# Substitutions in a minibinder against UPF0122 protein DDY70_04280

The target is UPF0122 protein DDY70_04280 from Eubacteriales.

Target sequence: MFEKNMKIAYLLDFYGDVLDEKCARIMEAYYEDDLSLAEIAEGEKISRQGVRHIIKKGEEELSFLEEKLGLAAHYKELSALAEELSATAADLLSRGDQKTAEVLTDAAKTILNKGV

Starting binder sequence: SSEKEELAKFFRKFFKASKKDRKLRREVLKLMAEIFKLLDELEEEAEDEEEIEEIKEEIEELIEKLLGAMSKVPGFKPYEERFYEILMELINQ

Folding the sequences together gives this model.
């Protein structure tokens, strides 16, 4: 069993298109298809070390863009905030404060829809 | 800085509007990555006035290509001038 850096898998959703075709194919095989380095190396007809190098370079490129732009971190923060507001709204509603619960629910929806 | 945050906001809007155009997204991401690498080089390594000028000229050429690519997205045109201003502010810091 090989371990994946799931942070990198998340970055693929935001920046994966920056990768060239070979790198993108190998990263997809590793992170989405759950193939081992040995399996990828066999399919690509390169060494296991070559596969590791390509994955490492792809990870570095994705991390560089996230360092400069922070798109994934920003979305994660907004999602966490919206989820916290929704949980608080549910608690307020269960205690009979429907008006405040609706305000928080609307705020959570606004945060997710506008994506600031 | 507020410039970087505003830049990221425009980039998020571009990504939403270009969801189905992988080739255009790739072109924009590649140009942005190149621009950031040159901005880092400008800040960290360039001390000679000729070298600084060359790096700035290269960034400006990439910005023109970037704007040309992003303007192919129908909803981006209203943001084009502000996006250009933000990028130029980053160069002149």
């Amino acid at each position: 069993m090989f371990e994946k850096n799931m942070k990198i898998a998340y970055l693929l959703d935001f920046y994966g298109d920056v990768l060239d075709e070979k790198c993108a194919r190998i990263m997809e095989a590793y992170y989405e298809d759950d193939l081992s380095l040995a399996e990828i190396a066999e399919g690509e007809k390169i060494s296991r070390q070559g596969v590791r190098h390509i994955i490492k370079k792809g990870e570095e490129e994705l991390s560089f863009l996230e360092e400069k732009l922070g798109l994934a971190a920003h979305y994660k923060e907004l999602s966490a905030l919206a989820e916290e507001l929704s949980a608080t709204a549910a608690d307020l509603l269960s205690r009979g404060d429907q008006k405040t619960a609706e305000v928080l629910t609307d705020a959570a929806k606004t945060i997710l829809n506008k994506g600031v | 800085s507020s410039e970087k945050e505003e830049l990221a906001k425009f980039f998020r809007k571009f990504f939403k509007a270009s969801k189905k155009d992988r080739k255009l997204r790739r072109e924009v991401l590649k140009l942005m990555a190149e621009i950031f690498k040159l901005l880092d080089e400008l800040e960290e390594e360039a001390e000679d006035e000729e070298e600084i000028e060359e790096i700035k000229e290269e960034i400006e050429e990439l910005i023109e290509k970037l704007l040309g690519a992003m303007s192919k997205v129908p909803g981006f045109k209203p943001y084009e001038e502000r996006f250009y201003e933000i990028l130029m502010e980053l160069i002149n810091q």

Nothing here is measured in an assay: every structure and every effect on binding is a model's prediction.

## Step 1: K to R at position 37

K37, on the binder's second helix, rests against target F64. Is K to R at position 37 a gain-of-affinity substitution?

Yes, predicted affinity improves, and this variant becomes the working design. R37 keeps the F64 contact and adds a salt bridge to target E61. Arginine's longer reach and broad charged tip probably let it engage the acid while staying against the ring.

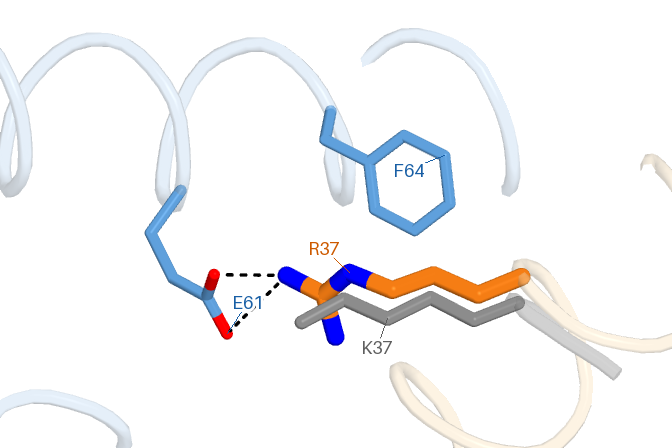
K to R at position 37, with the old side chain gray, the new one orange, and target E61 and F64 blue. In every panel, a dashed line is a polar contact in that particular model; the description keeps to bonds found in a majority of the models.

## Step 2: L to M at position 29

Binder L29, also on the second helix, nestles against target Y15, D17 and V18. Does L to M at position 29 disrupt association with the target?

Yes, modelled association weakens, so L29 stays. Methionine touches the same residues, so the contacts do not explain the loss. Its more flexible chain may cost more to hold in place.

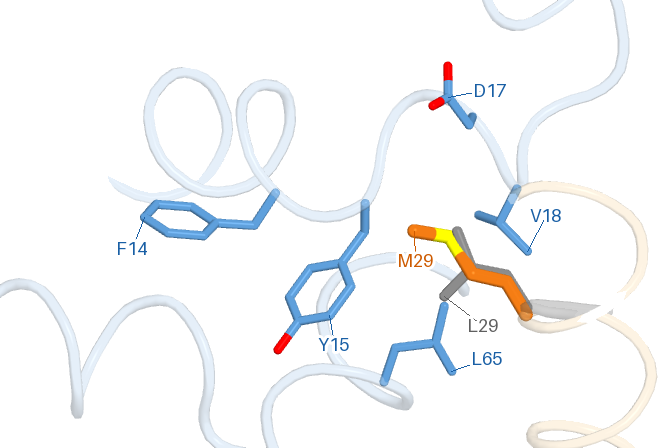
L to M at position 29, beside target Y15, D17 and V18.

## Step 3: L to G at position 29 and A to V at position 33

Binder L29 meets target Y15, D17 and V18, while A33, a turn along, grazes target E61, F64 and L65. If the binder carried G at 29 and V at 33, would binding get stronger?

No, it is predicted to weaken instead, and neither substitution is kept. V33 settles against target L65, but G29 only brushes V18, and binder R26 and K30 lose contacts with target D17 and V18. Removing the leucine side chain plausibly costs more than valine adds, though their effects are not separated.

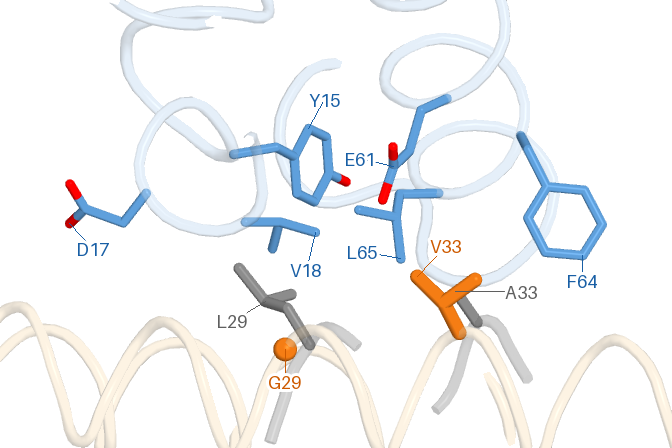
L to G at position 29 and A to V at position 33, near target Y15, V18 and L65.

## Step 4: K to L at position 72

K72, on the binder's third helix, has no lasting contact with the target. Would K to L at position 72 leave the binder binding any differently from the working design?

No, predicted binding is essentially the same, and K72 stays. Leucine also makes no steady contact, which probably explains the indifference. A hydrogen bond from binder K16 to the target's N113 backbone disappears without evident cost.

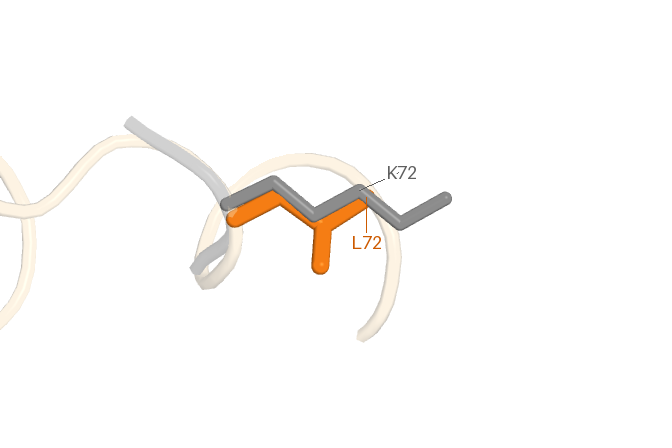
K to L at position 72, with no target residue near enough to draw.

## Step 5: F to L at position 11 and L to I at position 29

F11, on the binder's first helix, leans on target L69, and binder L29 on target Y15, D17 and V18. Would ordering the variant with L at 11 and I at 29 give me a better binder?

No, a far worse one is predicted, and the working design stands. The model cannot place the variant reliably, so its contacts are unknown. Isoleucine branches closer to the backbone than leucine and may fit poorly, but either substitution could be responsible.

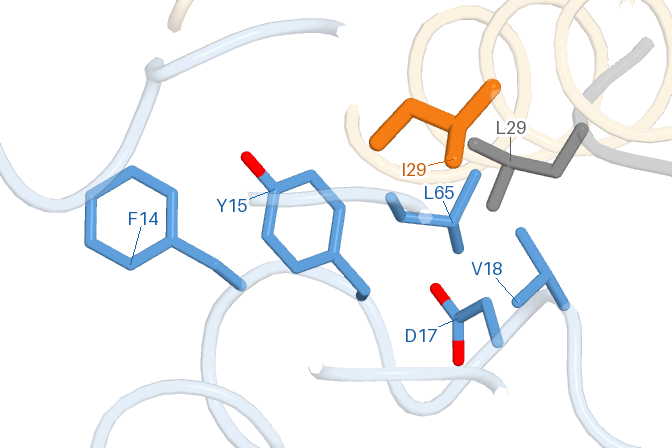
L to I at position 29, near target Y15, D17 and V18.

## Step 6: A to G at position 8 and L to E at position 29

A8, on the binder's first helix, lightly touches target L69 and L71, while binder L29 lies against target Y15, D17 and V18. Is binding diminished with G at 8 and E at 29?

Yes, computed binding is greatly diminished, and both are dropped. No dependable bound arrangement emerges. Glutamate would bring a negative charge to a largely nonpolar patch beside target D17, and glycine can loosen a helix, so both may contribute.

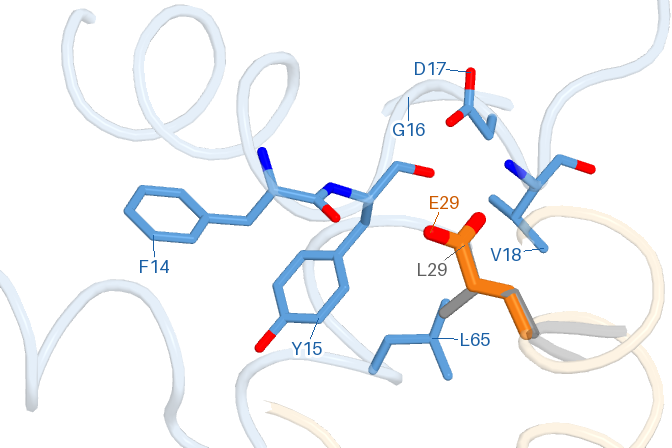
L to E at position 29, overlaid on the earlier design's pose near target Y15, D17 and V18.

## Step 7: R to I at position 12 and F to E at position 36

On the binder's first helix, R12 contacts target L71 and H74, hydrogen bonding to the latter. On its second, F36 sits against target F64, K68 and L69. Do I at 12 and E at 36 bring a gain in affinity?

No, they sharply reduce predicted affinity and are discarded. The complex is too uncertain to show contacts. Isoleucine cannot make arginine's hydrogen bond, and glutamate seems ill suited to a greasy surface, but this pair cannot apportion the loss.

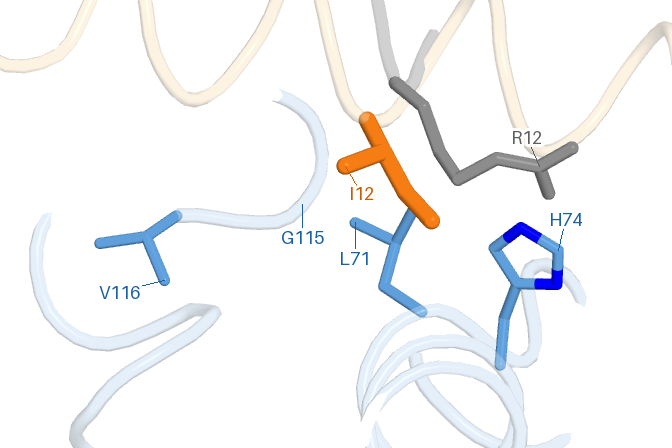
R to I at position 12, near target L71, H74 and V116.

## Step 8: R to K at position 26 and F to T at position 36

R26, on the binder's second helix, touches target D17 and hydrogen bonds to its backbone. Binder F36 covers target F64, K68 and L69. Do K at 26 and T at 36 disrupt association?

Yes, modelled association is severely disrupted, and neither carries forward. The variant finds no convincing placement. Lysine preserves the charge, whereas threonine gives up a large nonpolar ring, making position 36 the likelier, though unproven, cause.

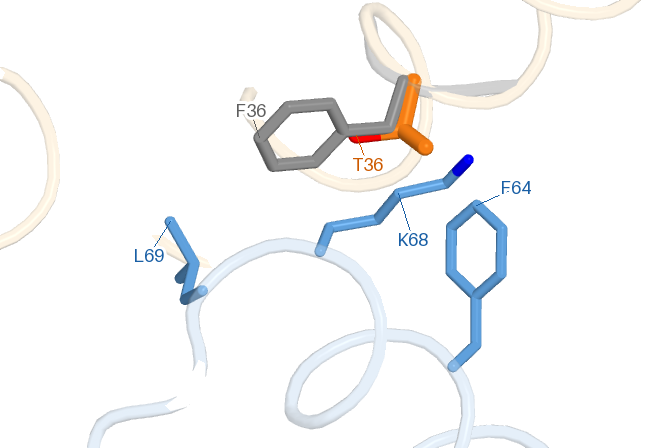
F to T at position 36, overlaid on the earlier design's pose beside target F64, K68 and L69.

## Step 9: A to D at position 8 and D to E at position 40

Binder A8 skims target L69 and L71, and D40, on the binder's second helix, forms a salt bridge with target K68. If the binder carried D at 8 and E at 40, would binding get stronger?

No, it is expected to weaken greatly, so A8 and D40 remain. Without a trustworthy complex, the cause is open. Aspartate may be unwelcome beside the target's leucines, or the longer glutamate may misalign the salt bridge.

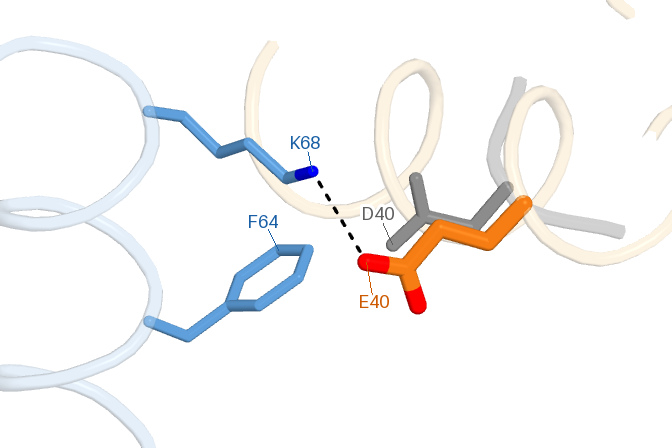
D to E at position 40, near target F64 and K68.

## Step 10: F to L at position 15 and R to W at position 25

F15, on the binder's first helix, touches target L71. R25, on its second, lies along target D17 and forms a salt bridge with it. Would L at 15 and W at 25 make the binder bind any differently?

Yes, more weakly in the prediction, so both are set aside. L15 still reaches L71, and W25 touches D17 without the salt bridge. Binder R22 and L29 lose packing against D17, although binder R12 gains a hydrogen bond to the target's L69 backbone. A looser hold around D17 may explain the decline.

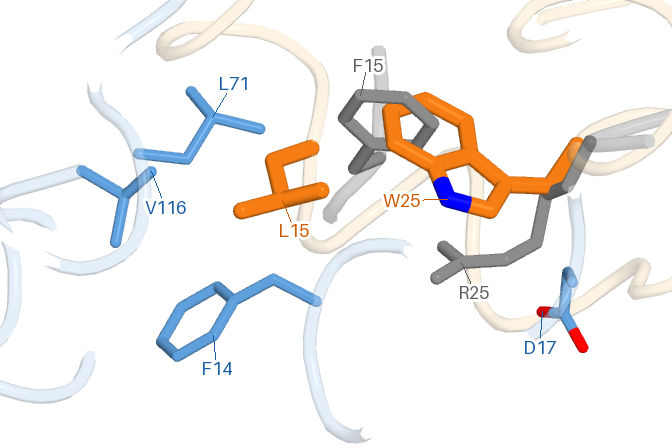
R to W at position 25 and F to L at position 15, near target F14, D17 and L71.

## Step 11: F to V at position 36 and R to M at position 37

Binder F36 presses against target F64, K68 and L69, while its neighbour R37 touches F64 and pairs with target E61. Would ordering the variant with V at 36 and M at 37 give me a better binder?

No, the model predicts a much worse one, and the working design is unchanged. How the variant would sit is unresolved. Valine is nonpolar but perhaps too short to replace the ring, and methionine cannot form a salt bridge.

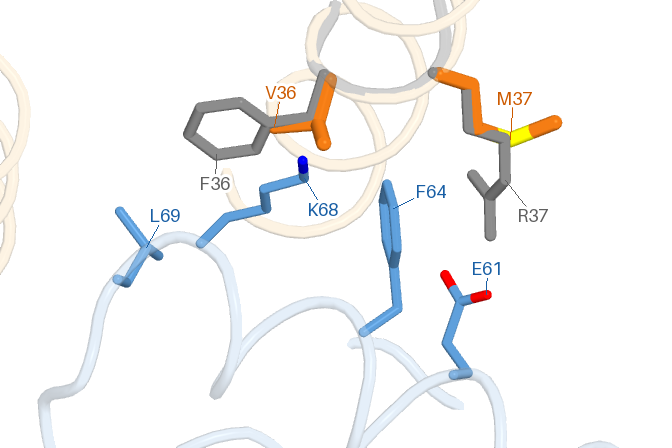
F to V at position 36 and R to M at position 37, overlaid on the earlier design's pose near target E61, F64, K68 and L69.

## Step 12: F to E at position 36

The ring of binder F36 lies among target F64, K68 and L69. Is binding diminished by F to E at position 36 alone?

Yes, predicted binding falls steeply, so F36 stays. No reliable complex forms in the model. Any attraction to target K68 apparently fails to repay the lost nonpolar packing. This substitution could account for step 7 by itself, leaving the effect of isoleucine at 12 unknown.

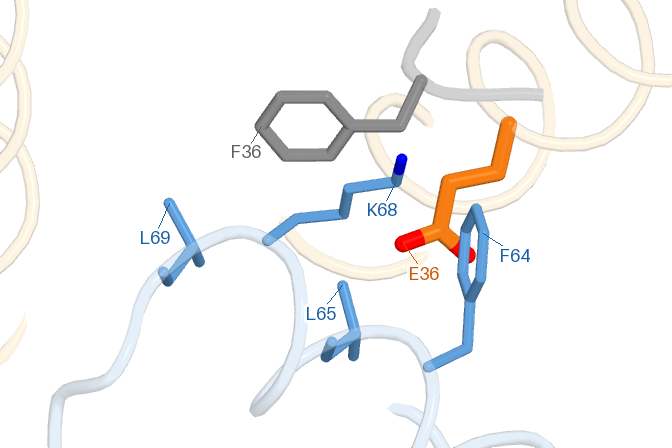
F to E at position 36, overlaid on the earlier design's pose beside target F64, K68 and L69.

## Step 13: F to Y at positions 11 and 83

Binder F11 touches target L69, while F83, on the binder's fourth helix, makes no persistent target contact. Does F to Y at both positions bring a gain in affinity?

Yes, computed affinity improves, and both join the working design. Y11 reaches target L71 as well as L69, and Y83 stays out of the interface. Meanwhile, binder R25 loses its salt bridge to target D17, L29 its D17 contact, and K30 its hydrogen bond to the target's V18 backbone. Broader packing at 11 may outweigh these losses, but an effect of Y83 on the fold cannot be excluded.

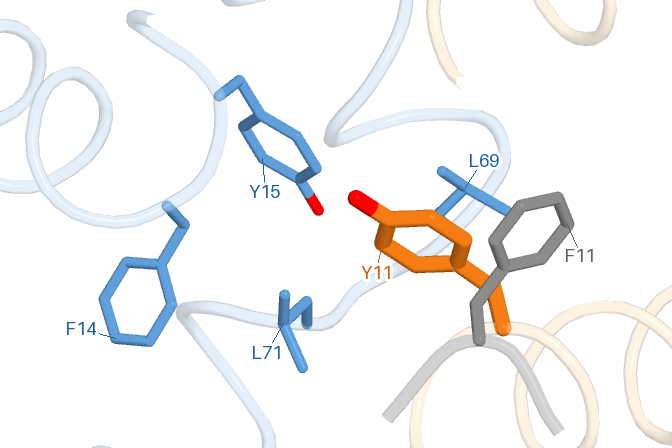
F to Y at position 11, near target L69 and L71.

## Step 14: K to F at position 16 and R to Y at position 25

K16, on the binder's first helix, touches target K114 and hydrogen bonds to the N113 backbone. Binder R25 now only grazes target D17. Do F at 16 and Y at 25 disrupt association?

Yes, predicted association weakens, and neither is kept. F16 spreads over target Y75, L78, K114 and G115, and Y25 hydrogen bonds to the target's F14 backbone. Other contacts come and go, with no clear explanation for the loss. Removing positive charge, especially near target D17, may play a part.

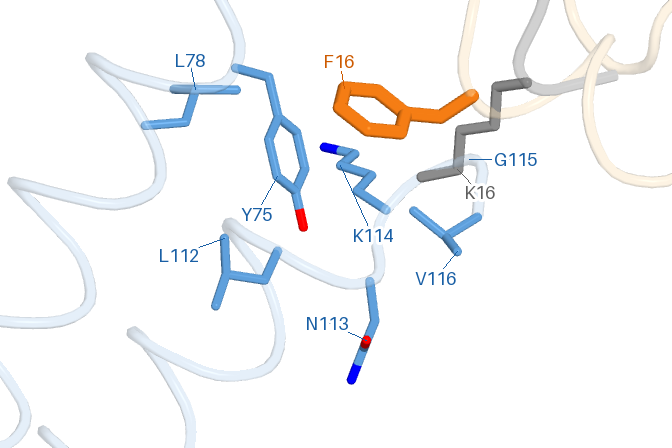
K to F at position 16, near target Y75, L78, K114 and G115.

## Step 15: Y to Q at position 11 and A to Q at position 33

Binder Y11 rests on target L69 and L71, while binder A33 scarcely reaches target E61, F64 and L65. If the binder carried Q at both positions, would binding get stronger?

Yes, it is predicted to get stronger, and both enter the working design. Q11 keeps the L69 contact, while Q33 hydrogen bonds to E61 and lies against F64. Binder R25 regains its salt bridge to target D17 and bonds to the F14 backbone, and binder R12 hydrogen bonds to target H74. Glutamine at 33 plausibly fills space that alanine leaves open, though neither substitution is tested alone.

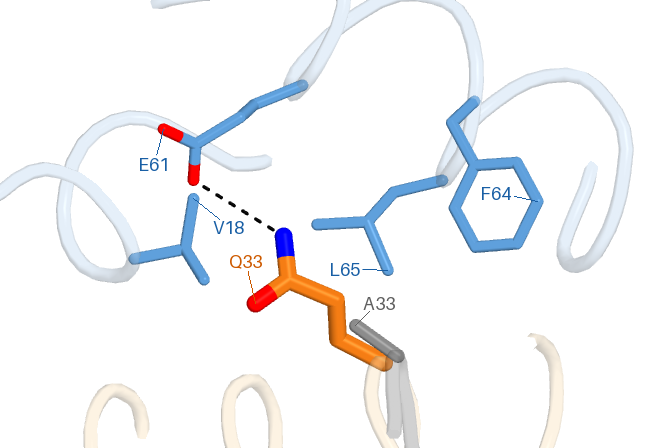
A to Q at position 33, near target E61, F64 and L65.

## Step 16: L to F at position 29

Binder L29 now contacts target Y15 and V18. Would L to F at position 29 leave the binder binding any differently from the working design?

Yes, far more weakly according to the model, so L29 remains. The variant has no well-defined position on the target. The rigid ring is probably too bulky for a site that suits leucine.

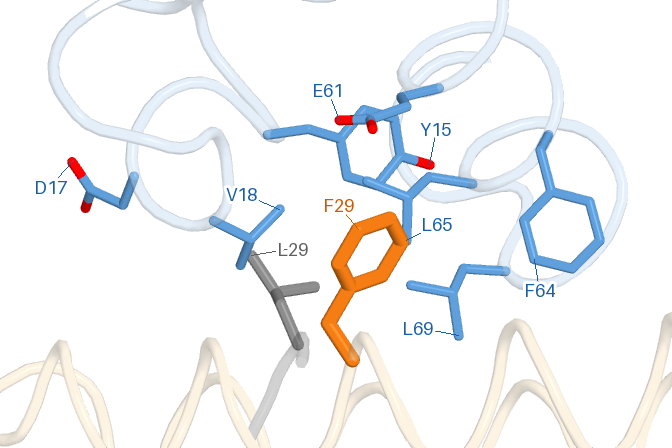
L to F at position 29, near target Y15, V18 and L65.

## The resulting design

The best design comes from step 15 and is predicted to bind far better than the starting one. It carries F to Q at position 11, A to Q at position 33, K to R at position 37 and F to Y at position 83.

Final binder sequence: SSEKEELAKFQRKFFKASKKDRKLRREVLKLMQEIFRLLDELEEEAEDEEEIEEIKEEIEELIEKLLGAMSKVPGFKPYEERYYEILMELINQ

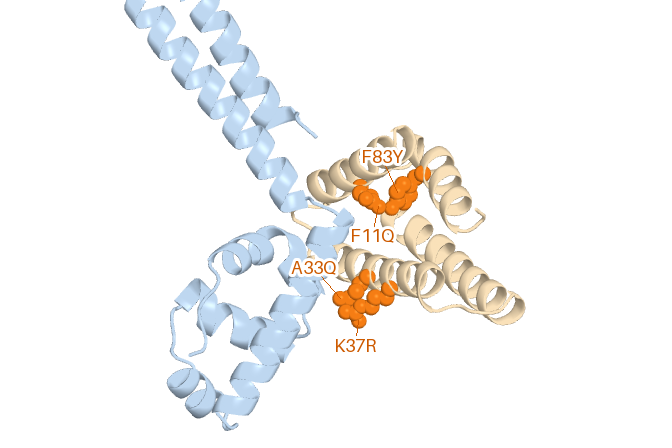
The whole final complex, with the target pale blue, the binder pale orange and side chains that differ from the start as orange spheres.

## What this target wants from a binder

The predictions favor nonpolar anchors on the binder's second helix: L29 against target Y15 and V18, and F36 against target F64, K68 and L69. Position 29 appears to need leucine's shape, since methionine and phenylalanine each fare worse alone. At 36, avoid glutamate, and treat small side chains with caution, although they are tested only in pairs.

Around these anchors, the predictions favor polar side chains matched to the target's charges. Binder R22, R25 and R26 gather around target D17, and binder D40 pairs with target K68. Binder Q33 and R37 both lie against target F64, and in the final complex it is Q33 that bonds to target E61.

On the first helix, binder Q11, R12 and F15 cover target L69, L71 and H74, and position 11 need not be aromatic. The predictions give no support for replacing A8 with glycine or aspartate, or for trading K16 and R25 for aromatic rings, though that evidence also comes from paired substitutions.